Interviewer: The target is a bacterial putative pre-16S rRNA nuclease: MKYLGIDFGLKNLGLAIATTPLVEPLGQKKYQTETEAINYLLRVIKEQKIDGLVFGLPEGRLSGTVKAFAAKLNSLTRLPIFFQDETLSTYEAKAKLIQAHASQKKRRQDHCIAATLILQDYLDSINYV

The starting nanobody, numbered sequentially along its chain, is: QVQLQESGGGLVQAGGSLRLSCAASRSISSDPALNWYRQPPGMQRELVATIDDDGYTDYADSVKGRFTISRDRARNTVYLQMNSLKPEDTGVYYCNAFFSEEGRRAWQNYWGQGTQVTVSS

Designer: All structures and outcomes here come from computation, so they are plausible predictions that no measurement has confirmed.

Interviewer: What happens with the binder mutations F98->Y and A106->T?

Designer: They are expected to hurt, so the starting design remains the baseline. In the binder's CDR3 loop, F98 rests against target K67, A70, A71, I81 and F83, while A106 meets target P80 and F82. The variant cannot be placed reliably. Added hydroxyls may suit these largely nonpolar surfaces poorly.

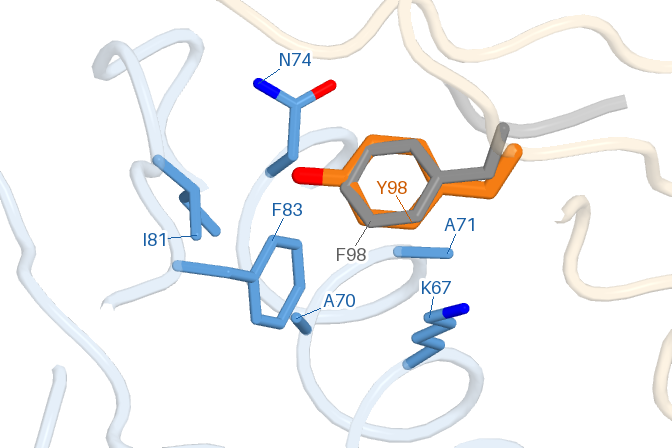
Binder F98->Y, old side chain gray and new orange, with target K67, A70, A71, N74, I81 and F83 in blue. Each close-up shows one of several predicted models, with close polar atoms joined by dashes; the text follows the consensus of the predictions, so the two can differ.

Interviewer: What about R104->S and Q108->E in CDR3?

Designer: The modelled interface improves, and both enter the baseline. Neither original residue holds a steady contact, nor does S104. E108 grazes target N74, which also gains a hydrogen bond from the backbone of binder N109. That bond may contribute, but the contacts explain little.

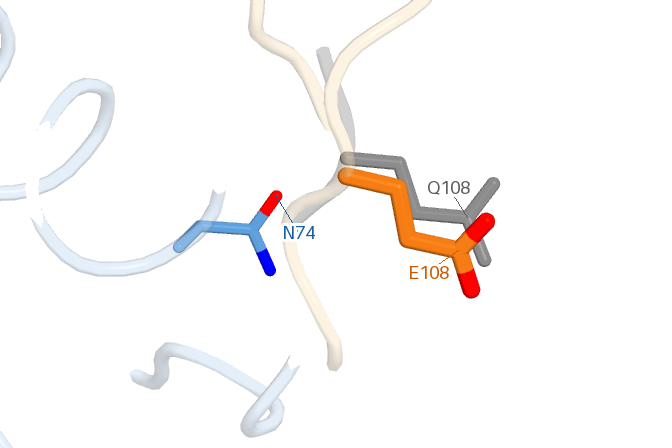
Binder Q108->E beside target N74.

Interviewer: And T50->S in CDR2 with R105->Y in CDR3?

Designer: The modelled interface deteriorates sharply. T50 has no stable partner, but R105 lies against target F82 and I126 and hydrogen-bonds to the backbone of S125. The variant has no dependable placement, perhaps because a rigid ring cannot reproduce arginine's flexible reach.

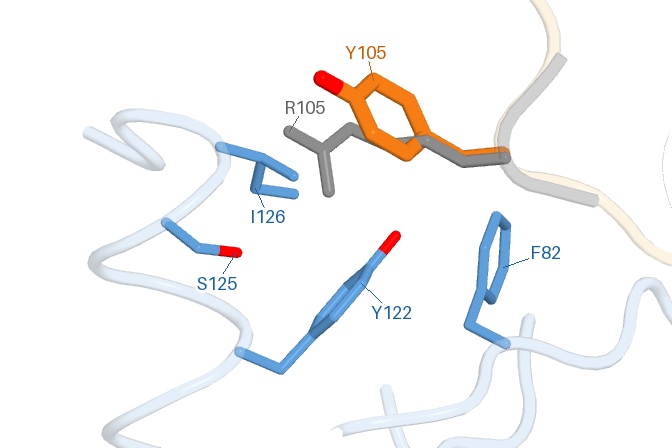
Binder R105->Y with target F82, Y122, S125 and I126.

Interviewer: How do A33->V in CDR1 and D52->A in CDR2 fare?

Designer: They are expected to help greatly, and this design becomes the baseline. A33 only brushes target K67, whereas valine packs against K67 and A68. D52 skims target S63 and G64, whereas alanine settles on G64. Binder D54 gains a hydrogen bond to the target's G64 backbone and binder Y56 reaches target A68, though binder N109 loses its bond to target S75. Small nonpolar side chains plausibly fit this helix more snugly, but the credit belongs to the pair.

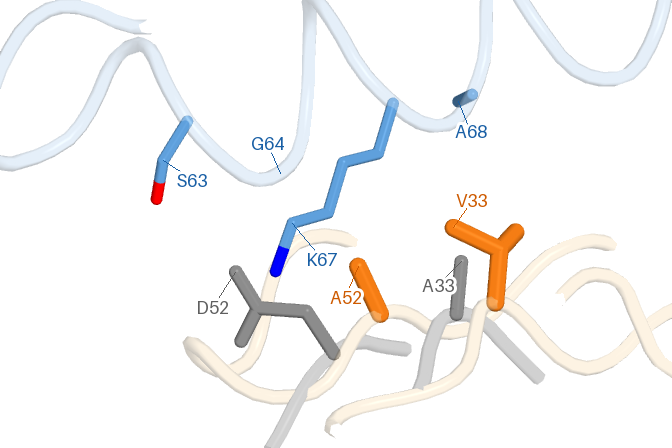
Binder A33->V and D52->A with target S63, G64, K67 and A68.

Interviewer: What do D53->T in CDR2 and F98->G do?

Designer: They are expected to hurt badly. D53 forms a salt bridge with target K67, and F98 now sits among target A70, A71, N74, I81 and F83. With both charge and ring removed, no reliable arrangement emerges.

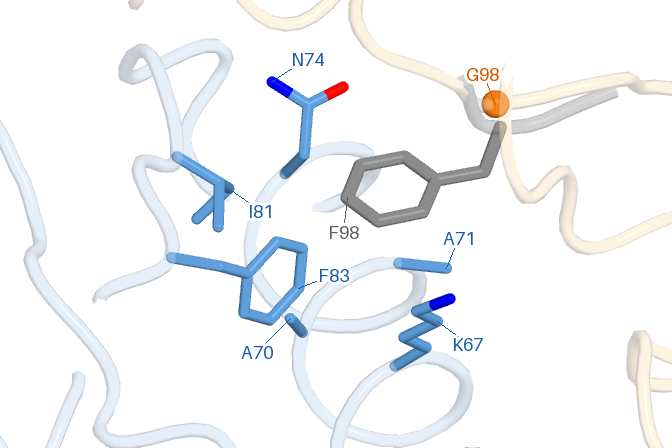
Binder F98->G, overlaid on the baseline pose, with target K67, A70, A71, N74, I81 and F83.

Interviewer: Suppose F98->G comes with D31->E and A106->Y?

Designer: Again the modelled interface deteriorates severely. In the baseline, D31 in CDR1 grazes target K67 and A106 rests on target F82. The variant's position is uncertain. Losing the F98 ring is the shared suspect, though neither design isolates it.

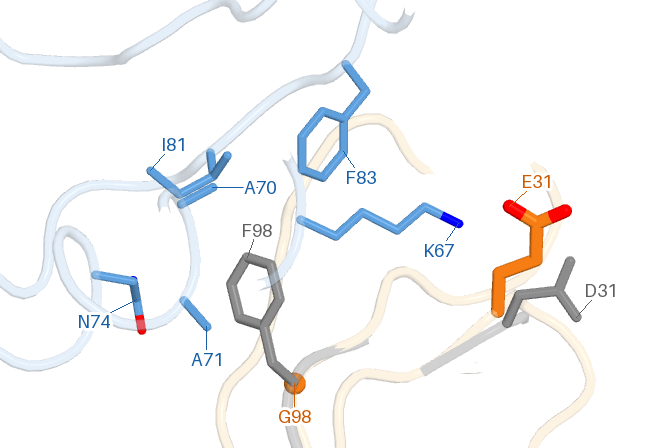
Binder F98->G and D31->E, overlaid on the baseline pose, near target K67, A71, I81 and F83.

Interviewer: How about F98->H with A106->I?

Designer: That pair is expected to hurt considerably. Histidine touches target A71 and hydrogen-bonds to N74, but gives up A70, I81 and F83. I106 loses alanine's contact with target F82, and binder W107 loses its backbone bond to target I81. A new polar bond seems poor compensation for leaving the target's strand.

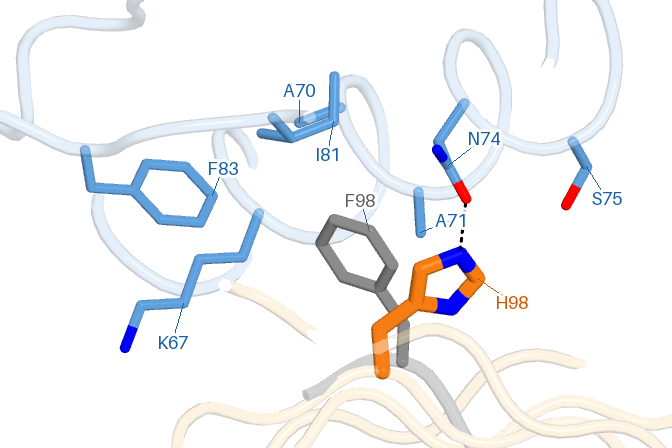
Binder F98->H among target A70, A71, N74, I81 and F83.

Interviewer: What follows from D54->E and Y56->S in CDR2?

Designer: A large deterioration of the modelled interface. D54 hydrogen-bonds to target S63 and the G64 backbone, while the longer glutamate merely skims R61 and G64. Y56 covers target G64, T65 and A68, while serine holds nothing steadily. Binder V33 and A52 also lose packing, suggesting these residues seat the helix together.

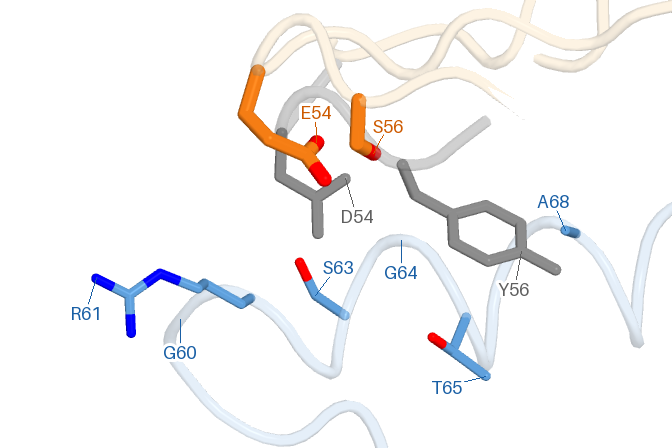
Binder D54->E and Y56->S with target R61, S63, G64, T65 and A68.

Interviewer: And D54->S with F98->K?

Designer: These are expected to hurt greatly, and the binder finds no convincing position. Serine may be too short for aspartate's hydrogen bonds, and lysine would bring a charge to the mostly nonpolar patch that F98 occupies.

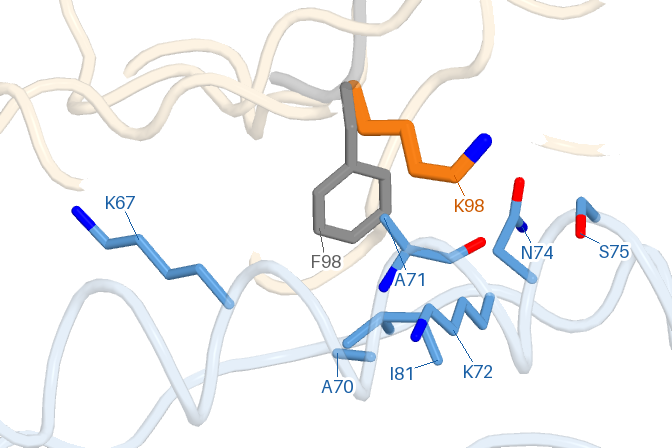
Binder F98->K, overlaid on the baseline pose, with target K67, A70, A71, N74 and I81.

Interviewer: What about F98->Q and N109->T in CDR3?

Designer: The modelled interface deteriorates markedly. Glutamine only brushes target A71 and N74. N109 hydrogen-bonds to both of those residues, but T109 has no lasting contact here. The binder shifts, gaining a salt bridge from its D58 to target K72 while its R105 leaves target F82 and I126.

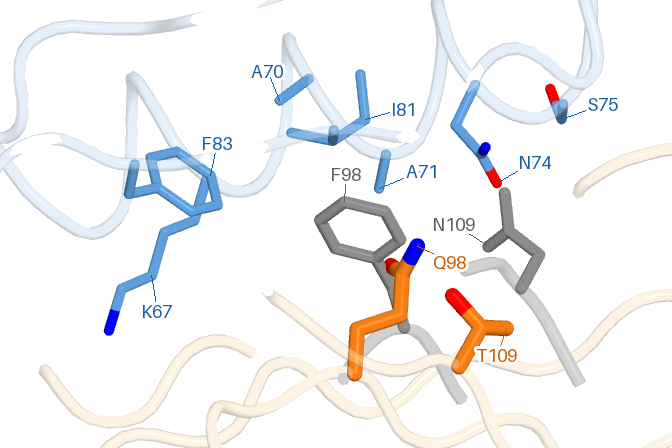
Binder F98->Q and N109->T with target A71, N74, S75, I81 and F83.

Interviewer: How does a design with V33->W, R105->S and E108->T do?

Designer: The combination is expected to hurt a great deal, with no trustworthy placement. Tryptophan may crowd the helix where valine fits, and serine probably cannot span target F82 and I126 as arginine does. E108 has only a faint contact with target N74 to lose.

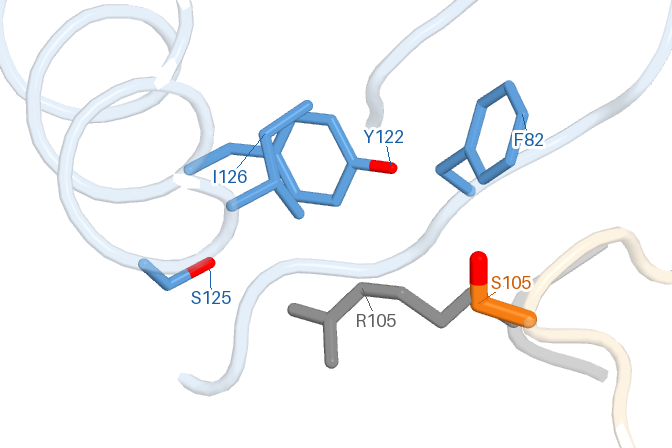
Binder R105->S with target F82, Y122, S125 and I126.

Interviewer: And V33->N with W107->Y in CDR3?

Designer: Here the modelled interface deteriorates steeply. Asparagine keeps valine's contact with target K67 but drops A68. Tyrosine retains the backbone bond to target I81 and contact with F83, yet lacks tryptophan's packing against K67 and I81. The binder's CDR2 also loses contacts with target G64. Both positions appear to benefit from nonpolar coverage.

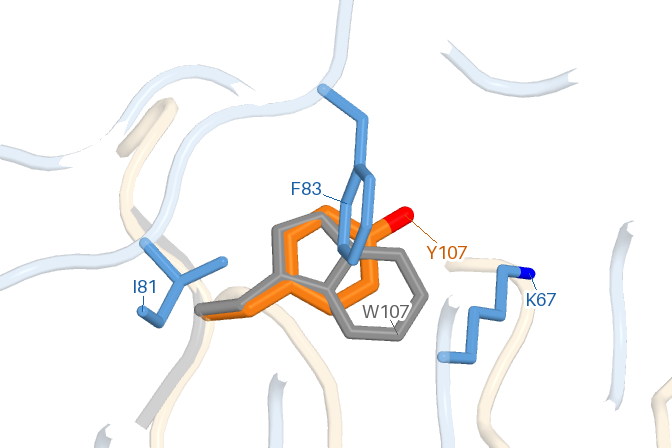
Binder W107->Y with target K67, I81 and F83.

Interviewer: What comes of Y56->Q and F98->S?

Designer: They are expected to hurt severely. Two rings that lie along the target's helix become smaller polar groups, and the complex cannot be modelled with confidence. Lost packing is a likely cause.

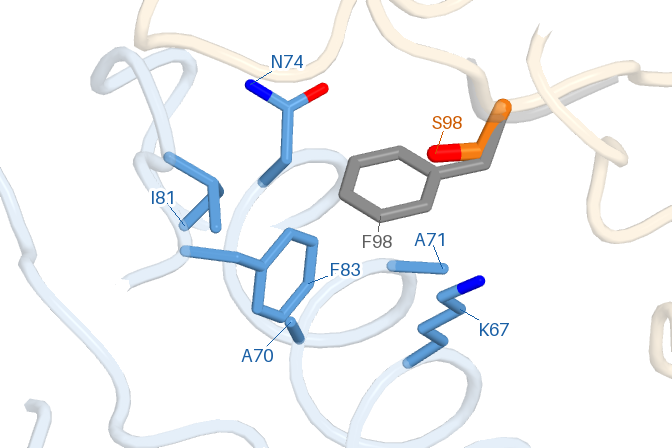
Binder F98->S, overlaid on the baseline pose, with target A70, A71, N74, I81 and F83.

Interviewer: What about D31->Y with R105->V?

Designer: The modelled interface deteriorates substantially. Y31 turns a glancing contact with target K67 into a hydrogen bond through its own backbone. Valine keeps target F82 but loses arginine's contacts with I126 and S125, which suggests reach matters at binder position 105.

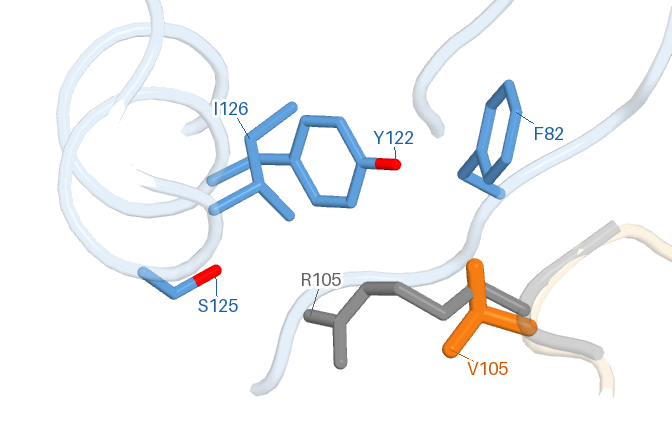
Binder R105->V with target F82, Y122, S125 and I126.

Interviewer: How do D53->G, E108->Y and N109->T fare?

Designer: They are expected to help, and all three join the baseline. Glycine gives up the salt bridge to target K67. However, Y108 lies against target P80, where glutamate only grazes N74. T109 loses asparagine's bond to the target's A71 backbone, but keeps the bonds to N74 and packs against both. The added packing may outweigh the losses. N109->T makes no steady contact alongside F98->Q, so its role seems to depend on context.

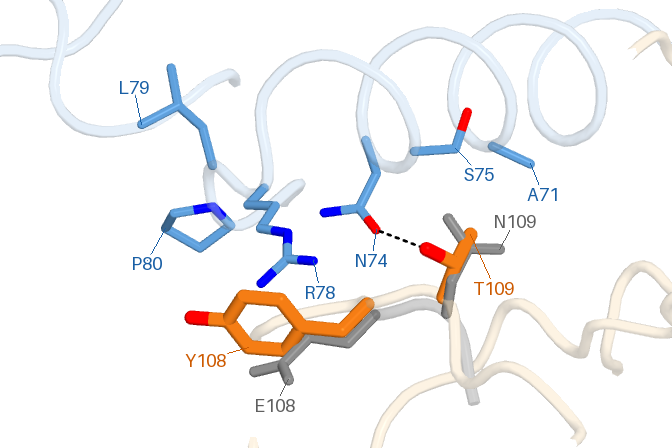
Binder N109->T and E108->Y with target A71, N74, S75, R78, L79 and P80.

Interviewer: And V33->W together with F98->Y?

Designer: The modelled interface deteriorates heavily, leaving no credible placement. V33 and F98 already nestle against the target's helix, so there may be little room for a large ring or an extra hydroxyl.

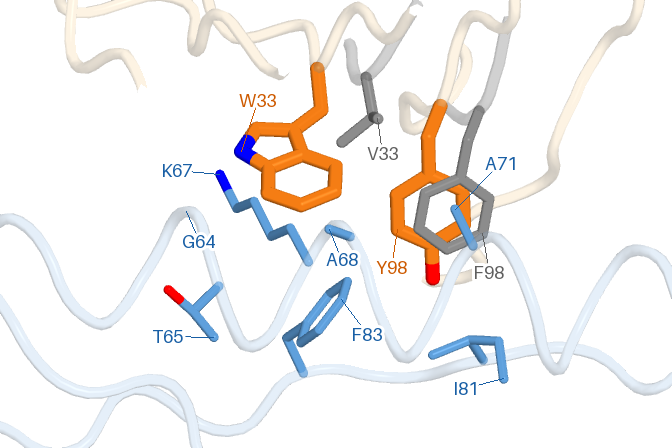
Binder F98->Y and V33->W with target G64, K67, A68, A71, I81 and F83.

Interviewer: What about F98->A with A106->M?

Designer: This pair is expected to hurt greatly, and the binder's position is again unresolved. Alanine probably cannot bridge the target's helix and strand as F98 does, while methionine may be too bulky beside target F82.

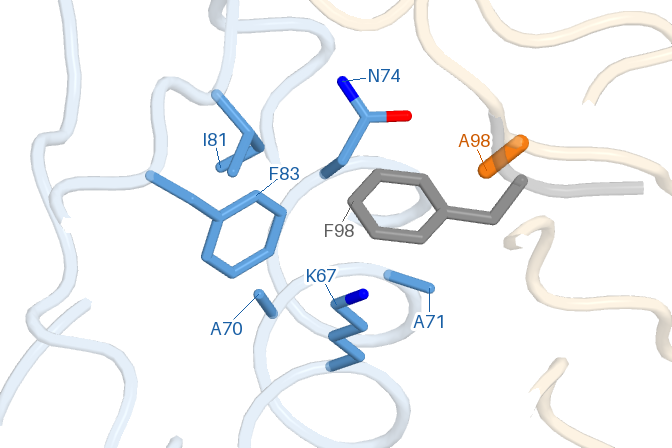
Binder F98->A with target A70, A71, N74, I81 and F83.

Interviewer: And A52->T, D54->N and F98->W?

Designer: The modelled interface deteriorates by a wide margin. T52 still meets target G64, and N54 bonds to target S63 instead of the G64 backbone. Tryptophan keeps all of phenylalanine's partners and adds a hydrogen bond to target N74. Yet binder A106 loses target F82, binder V33 loses target A68, and binder W107 loses its backbone bond to target I81. The larger ring may displace its neighbors, though the other mutations could contribute.

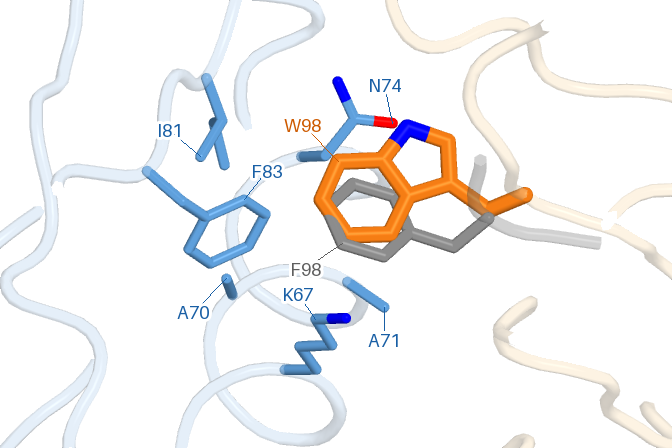
Binder F98->W with target A70, A71, N74, I81 and F83.

Interviewer: Which design comes out best overall?

Designer: The one carrying A33->V, D52->A, D53->G, R104->S, Q108->Y and N109->T. Its interface is confidently modelled and predicted to be far better than the starting one.

Its sequence is: QVQLQESGGGLVQAGGSLRLSCAASRSISSDPVLNWYRQPPGMQRELVATIAGDGYTDYADSVKGRFTISRDRARNTVYLQMNSLKPEDTGVYYCNAFFSEEGSRAWYTYWGQGTQVTVSS

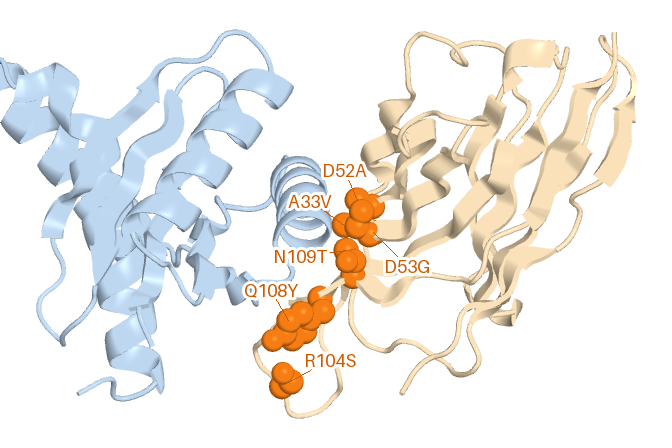
The final complex, target pale blue and binder pale orange, with side chains that differ from the start as orange spheres.

Interviewer: So what does this target want from a binder?

Designer: The predictions favor close, mostly nonpolar packing across its helix and neighboring strand. Phenylalanine at binder position 98 bridges the two. Every design replacing it fares worse, although each carries other mutations too.

Along the helix, they favor compact residues such as binder V33 and A52, an aromatic Y56, and a short hydrogen-bonding D54, with framework L47 against target K72 and binder T109 bonding to target N74. Around the strand, they favor the binder's broad W107 ring and its backbone bond to target I81, a small A106, an aromatic Y108 over target P80, and a long R105 reaching target F82 and I126.

The salt bridge to target K67 appears dispensable. The predictions argue against bulky or polar residues at binder position 33, larger ones at 106, smaller ones at 56, 105 or 107, and any new hydrogen bond that costs the surrounding packing or the backbone pairing with the strand.